Shaping a minibinder for a fungal A/B barrel protein

A phenylalanine on one of the target's strands offers its aromatic ring to the binder, with a methionine-rich helix close by. The target is a stress-response A/B barrel domain-containing protein from Pleosporomycetidae, possibly a single domain of it, and the binder is a 91-residue helical miniprotein. All structures and binding outcomes here are computed by a model, and none is measured in the laboratory.

Target sequence: MASPVVRLTLFKIPDPQDIDYLVAKFSTIQTDAVKVPAKPYIFAASTSKLHEEPRNQGYTVVARIIFHSMADMEYYDKECPAHAAIKEAGKGKATEPPLIVSMDANPAEAKRMMAMLKETYGDDGEGGKV

Starting binder sequence: GLTEAERQRDIIEVFALLFEAFEAIASDPEAALLSSQVEGLLGILAQMKAAGENPDDDYVDTAEILYRTYVRLSGRTSPEIARILRRLRAR

Predicted starting complex, target first:
Amino acid sequence: MASPVVRLTLFKIPDPQDIDYLVAKFSTIQTDAVKVPAKPYIFAASTSKLHEEPRNQGYTVVARIIFHSMADMEYYDKECPAHAAIKEAGKGKATEPPLIVSMDANPAEAKRMMAMLKETYGDDGEGGKV
Amino acid sequence: GLTEAERQRDIIEVFALLFEAFEAIASDPEAALLSSQVEGLLGILAQMKAAGENPDDDYVDTAEILYRTYVRLSGRTSPEIARILRRLRAR
Repeated sequence: MASPVVRLTLFKIPDPQDIDYLVAKFSTIQTDAVKVPAKPYIFAASTSKLHEEPRNQGYTVVARIIFHSMADMEYYDKECPAHAAIKEAGKGKATEPPLIVSMDANPAEAKRMMAMLKETYGDDGEGGKV
Repeated sequence: GLTEAERQRDIIEVFALLFEAFEAIASDPEAALLSSQVEGLLGILAQMKAAGENPDDDYVDTAEILYRTYVRLSGRTSPEIARILRRLRAR
């Protein structure tokens, strides 16, 4: 069984309208990113505007994506059309190339996923819907 | 009562069955996404097993939610999944 990987991509995008635009373009990445024949391959994704903070060094947006494996992250970088569309949508908006870091996923990531699943699906006779 | 190893095996098995169940209806984009999410949870369960860590009841709760969602999306039941979930909840 492959070891899941967390990737953070941080962007220095100064214009608030461009920030909102890129966050919106990322908002469907988990369903848009597919492999042949049309299989979604992203375990989890969230993208957020960053709070203003003197120590955040000009970064304004973070995309957090969890892949099942390093191989899936490589596909995202090199071959994924959904990621290419996001790169095109962001073209010219950041003041420098993004900062990209990655790390092994851990049980805390599973806890986050389970909480999101409960929030989305846990209301059939047991609680409220989203 | 039930050994920790037996409980861990049941949790991994039910998530593996849920993966197969959502794959079988993956022409539905919602099921295809859920299949991918279950696959990720299986990967973390495998890491926990290799590290000697036992999954907690959140995994059982999640499996029950996923099974109900599978039934809603497919209109089908799985006696095997239901049996394992009952065993995990016994007492």

At the start, the binder's second helix lies across that ring, Phe43, while its third follows the target helix bearing Met114 and Tyr121. Each design makes one binder mutation in the best design so far and is compared with it.

Problem: What does D28N, in a binder loop, do to the starting design?

Solution: It makes the binder far more likely to bind, by the model, and is carried forward. Neither aspartate nor asparagine holds a lasting contact with the target, although the binder's Ile44 gains one with the target's Glu109. Removing a negative charge may matter indirectly, but the contacts do not explain so large a gain.

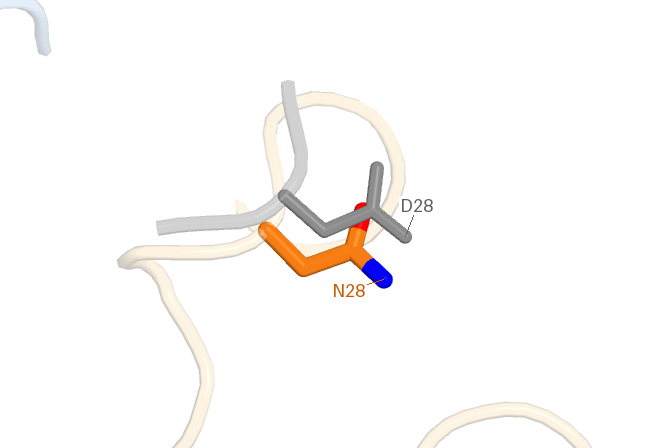
D28N, with the old side chain in gray and the new in orange; target residues, blue in these close-ups, are too distant to be drawn here. Dashes in these pictures mark polar contacts in a single prediction; the text follows the consensus of the predictions, so the two can differ.

Problem: How does A46K fare in the second helix?

Solution: It is expected to reduce affinity, so alanine stays. Both residues touch the target's Met1. A long, charged chain may suit that nonpolar neighbor less well, though the unchanged contact leaves the cause open.

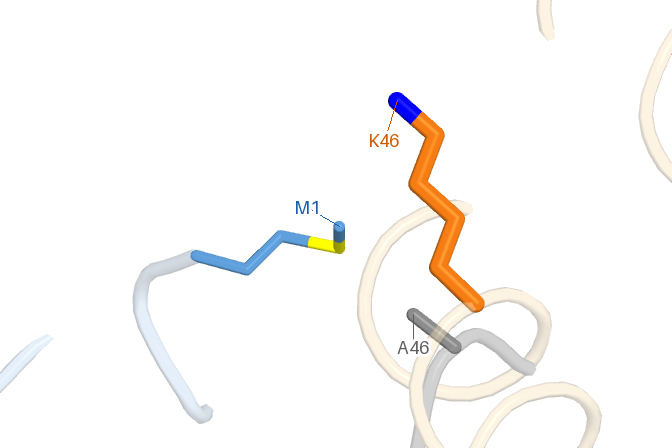
A46K beside the target's Met1.

Problem: What follows from I44F, in the same helix?

Solution: Predicted affinity rises, and this becomes the best design so far. Isoleucine meets the target's Phe43, Glu109 and Ala110; phenylalanine keeps these and adds Pro4, Ala105 and Pro107. The broad ring probably fills this largely nonpolar hollow better, outweighing the contacts that the binder's Met48 loses with Pro107 and its Tyr59 with Ala110.

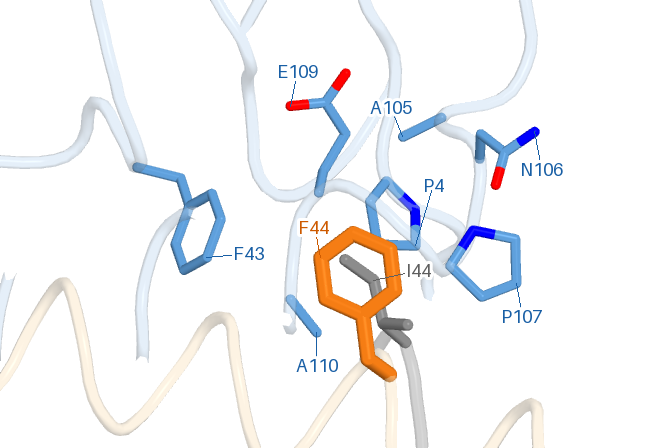
I44F among the target's Pro4, Phe43, Ala105, Pro107, Glu109 and Ala110.

Problem: What happens when E23K reverses a charge in the first helix?

Solution: The design scores level with the best design so far and is not kept. Glutamate forms a salt bridge with the target's Lys39, whereas lysine finds no regular partner. That bridge apparently contributes little, as is common for charge pairs exposed to water.

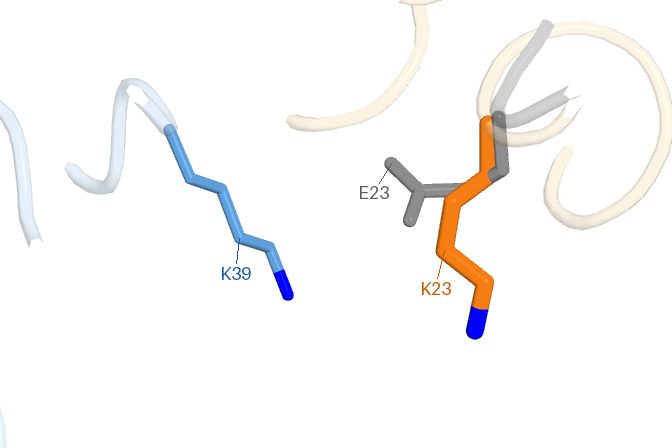
E23K with the target's Lys39.

Problem: How does the second helix respond to L33K?

Solution: The binder is less likely to bind, by the model, and leucine is retained. Leucine rests against the target's Gln30, while lysine only grazes Gln30 and Pro40. The binder's Ser36 gains a hydrogen bond to the Pro40 backbone, but this seems not to repay the lost nonpolar packing.

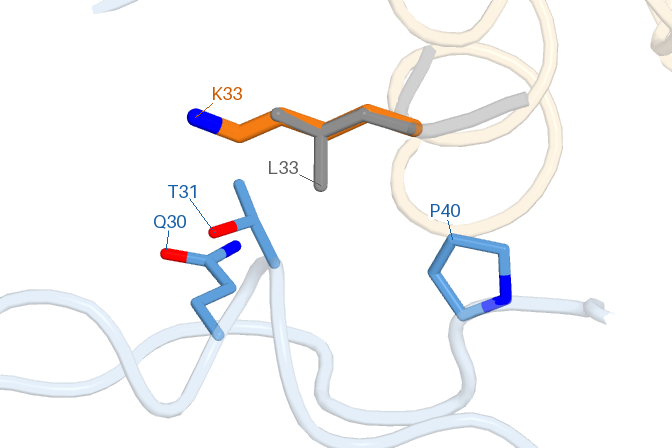
L33K near the target's Gln30, Thr31 and Pro40.

Problem: What is the effect of R68S in the third helix?

Solution: Expected affinity is essentially unchanged, and arginine stays. Although it pairs with the target's Glu126 in the starting design, it has no persistent contact in the best design so far. Serine has none either, so shortening the side chain probably gives up little.

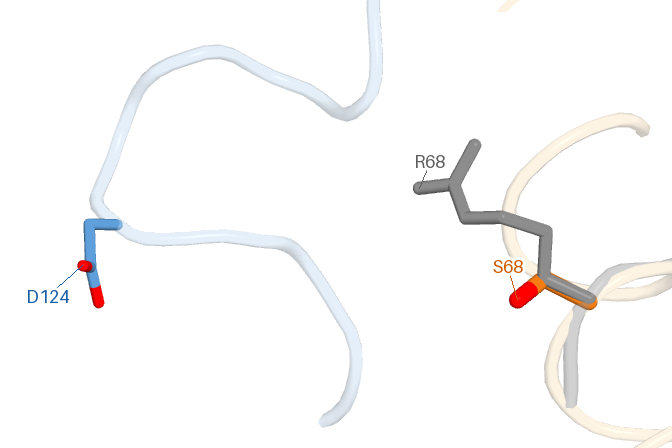
R68S with the target's Asp124.

Problem: Where does Q37I, in the second helix, leave the design?

Solution: It scores above the best design so far and joins D28N and I44F. Glutamine lies against the target's Met113, and isoleucine reaches Leu117 as well, though the binder's Leu41 loses touch with Met113. A branched hydrocarbon plausibly suits this oily helix face better than an amide that needs hydrogen-bond partners.

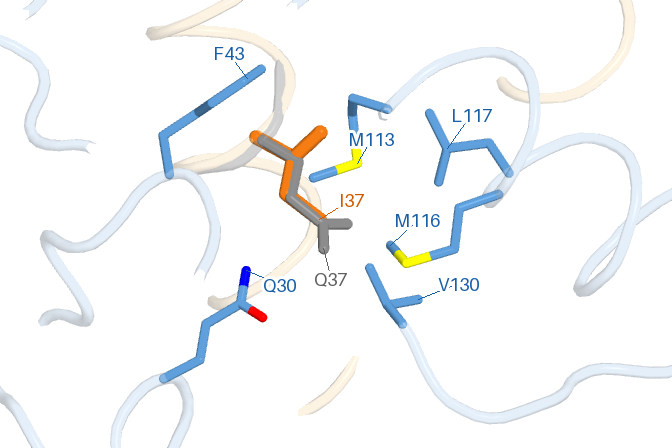
Q37I with target residues including Phe43, Met113 and Leu117.

Problem: What comes of placing a ring in the third helix with L66F?

Solution: The model sees no real difference, so leucine remains. Phenylalanine turns a glancing contact with the target's Leu117 into firmer packing, while the binder's Glu30 stops resting against the target's Tyr121. The gain and loss may cancel.

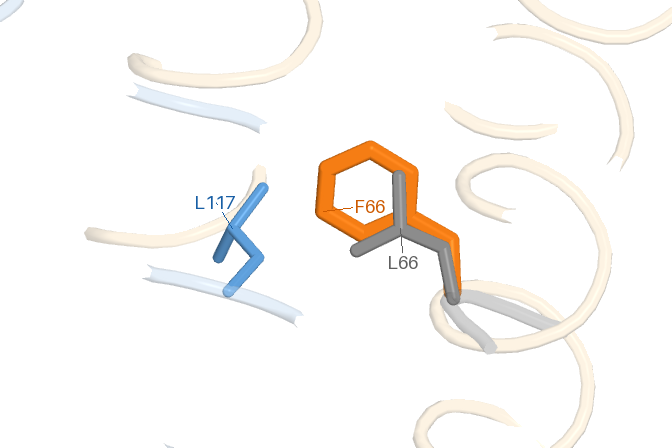
L66F beside the target's Leu117.

Problem: How does I65P play out in that helix?

Solution: The binder is about as likely to bind as before, by the model, and the mutation is dropped. Isoleucine touches the target's Lys118 and Tyr121, proline only Tyr121. Proline usually strains a helix, but new contacts from the binder's Thr62 and Leu66 to the target's Leu117 may compensate.

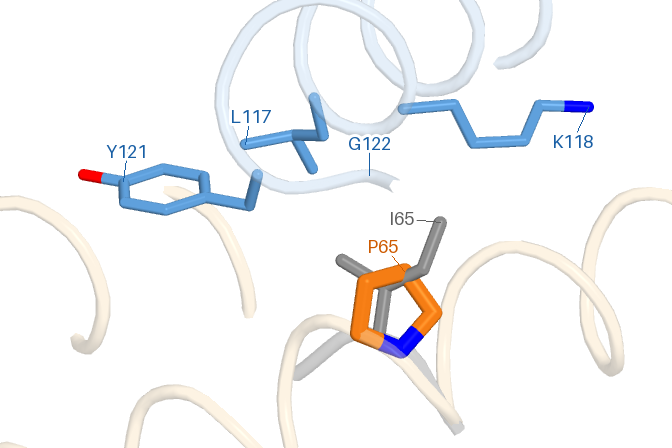
I65P with the target's Leu117, Lys118, Tyr121 and Gly122.

Problem: What does G40W bring to the second helix?

Solution: It is expected to reduce affinity sharply, and glycine stays. Glycine just brushes the target's Phe43 and His68, whereas tryptophan presses against Pro4, Phe43, Glu109, Ala110 and Met113. The binder's Leu42 and Ile65 also gain contacts, but its Ala32 and Ser36 lose their packing with the target's Pro40, and its Leu33 leaves Gln30. The bulky ring probably levers the helix out of its seat, so more contacts need not mean a better fit.

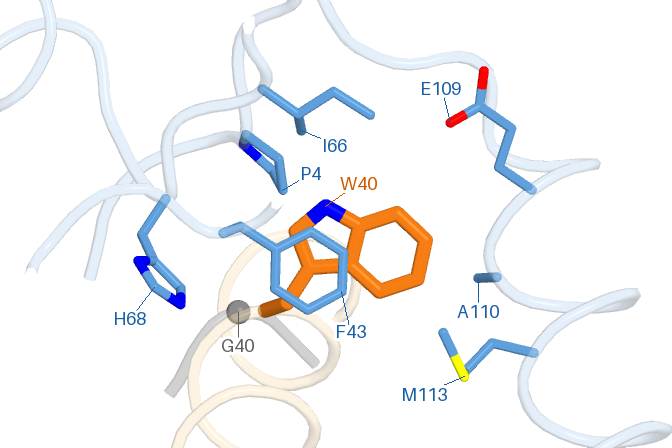
G40W among target residues including Pro4, Phe43, His68, Ala110 and Met113.

Problem: Does E30Q, also in the second helix, alter the prediction?

Solution: Hardly at all, and glutamate is retained. Both side chains lie against the target's Tyr121 and hydrogen-bond to it. A neutral amide can evidently do the same job as the charged group.

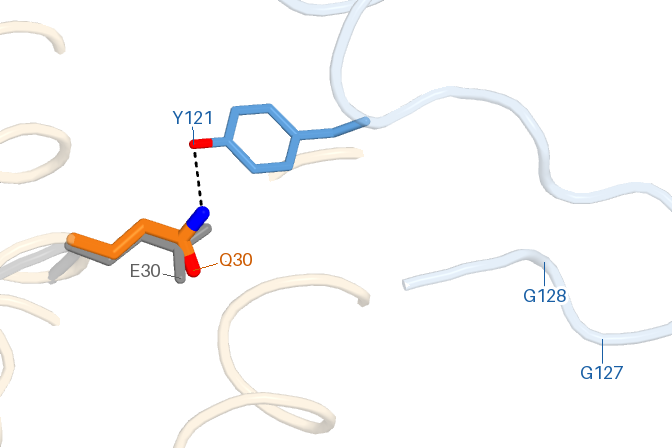
E30Q with the target's Tyr121, Gly127 and Gly128.

Problem: How does R72L compare, in the third helix?

Solution: It scores about the same and is set aside. Arginine only skims the target's Tyr121, and leucine makes no dependable contact. The position seems too peripheral for a nonpolar side chain to find anything to cover.

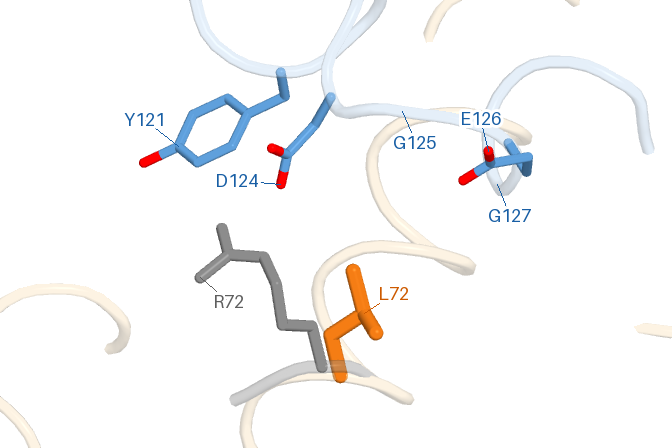
R72L near the target's Tyr121 and the stretch from Asp124 to Gly127.

Problem: What results from E39Q in the second helix?

Solution: Predicted affinity holds steady, so glutamate stays. Either residue leans on the target's His68, which suggests that this contact depends more on their shared shape than on charge.

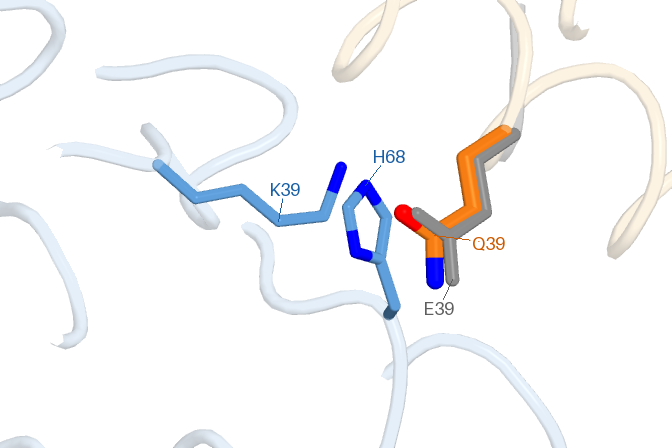
E39Q with the target's Lys39 and His68.

Problem: What does L33M do in the same helix?

Solution: It roughly ties with the best design so far and is not adopted. Methionine keeps leucine's contact with the target's Gln30 and extends to Thr31 and Pro40, with no predicted benefit. Taken with L33K, this suggests that the position prefers a nonpolar side chain, with some freedom of shape.

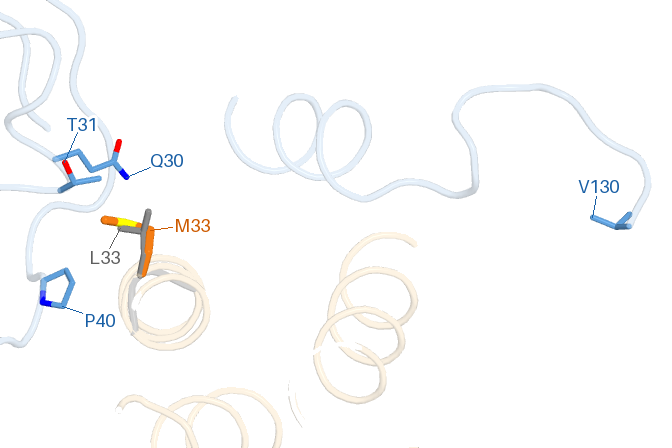
L33M with the target's Gln30, Thr31, Pro40 and Val130.

Problem: What is the outcome of F44D?

Solution: The design scores far below the best design so far, and phenylalanine remains. The ring touches the target's Pro4, Phe43, Ala105, Asn106, Pro107, Glu109 and Ala110, but aspartate keeps only Ala110. It probably leaves the hollow unfilled while putting a negative charge near Glu109. Among the residues tried here, predicted binding improves with nonpolar bulk.

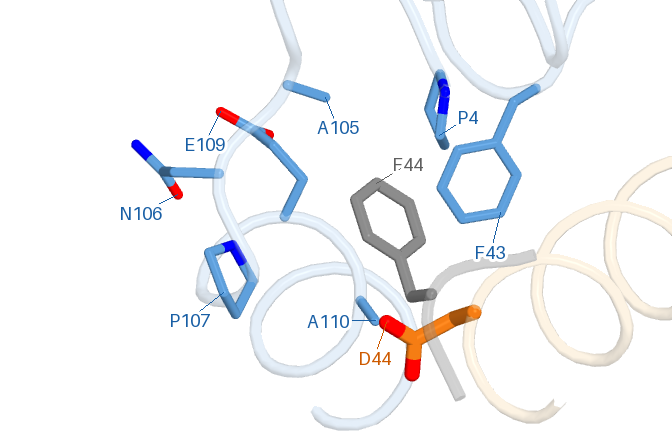
F44D among target residues including Pro4, Phe43, Pro107, Glu109 and Ala110.

Problem: How does A32M turn out in the second helix?

Solution: Expected affinity falls, so alanine is kept. Both residues sit against the target's Pro40, and methionine's extra length finds no new partner. Crowding is possible, but the contacts do not show the cause.

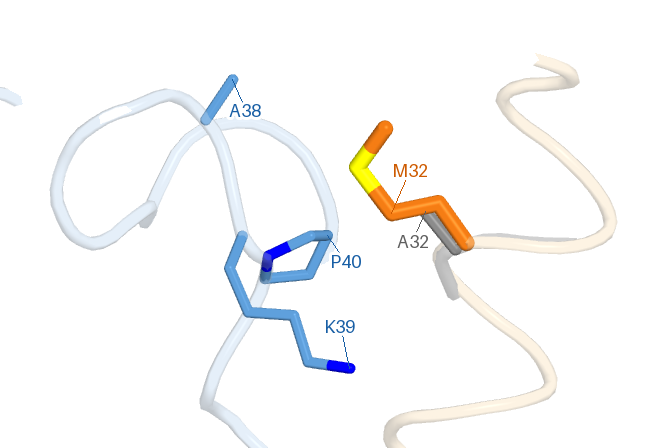
A32M beside the target's Ala38, Lys39 and Pro40.

Problem: What about Y59W, in the third helix?

Solution: By the model, binding is neither more nor less likely, and tyrosine stays. Tryptophan preserves the contact with the target's Met114 and adds Ala110, while the binder's Leu66 settles against the target's Leu117. Either ring seems to cover Met114 adequately.

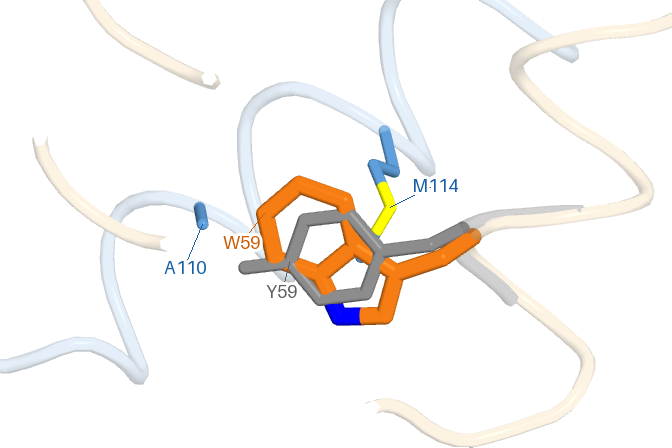
Y59W with the target's Ala110 and Met114.

The best design overall carries D28N, Q37I and I44F. It scores far above the start, and its interface is predicted with confidence.

Final binder sequence: GLTEAERQRDIIEVFALLFEAFEAIASNPEAALLSSIVEGLLGFLAQMKAAGENPDDDYVDTAEILYRTYVRLSGRTSPEIARILRRLRAR

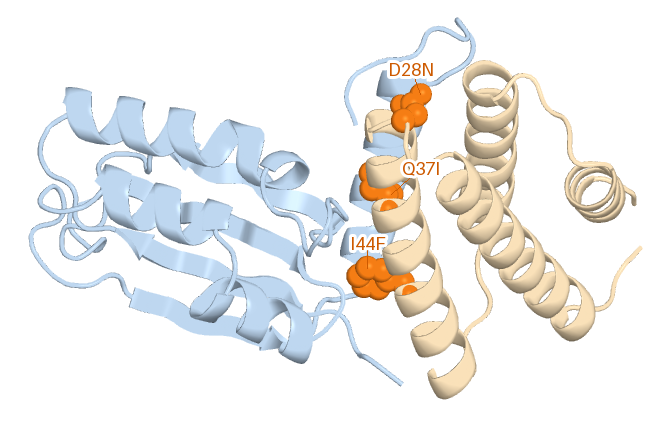
The final complex, with the target in pale blue, the binder in pale orange and the side chains that differ from the start as orange spheres.

The predictions favor nonpolar packing from the binder's second helix: an aromatic ring at 44 for the target's hollow around Pro4, Phe43 and Pro107, isoleucine at 37 for Met113 and Leu117, and leucine or methionine at 33 for Gln30. They also strongly favor asparagine over aspartate at binder position 28, for unclear reasons.

Around this core, binder position 30 takes glutamate or glutamine to hydrogen-bond with the target's Tyr121, and 59 takes either aromatic tried against Met114. Other modelled contacts go untested: the binder's Leu41 meets the target's Phe43, its Ser36 hydrogen-bonds with Ile42 and His68, and its Asp56, Asp58 and Asp61 pair with Lys111 or Lys118. The charges at binder positions 23, 39, 68 and 72 appear to matter little.

Finally, the predictions favor keeping the binder's Gly40, Ala32 and Ala46 small and avoiding lysine at 33. Above all, they argue against a bulky ring at 40 or a short acidic side chain at 44.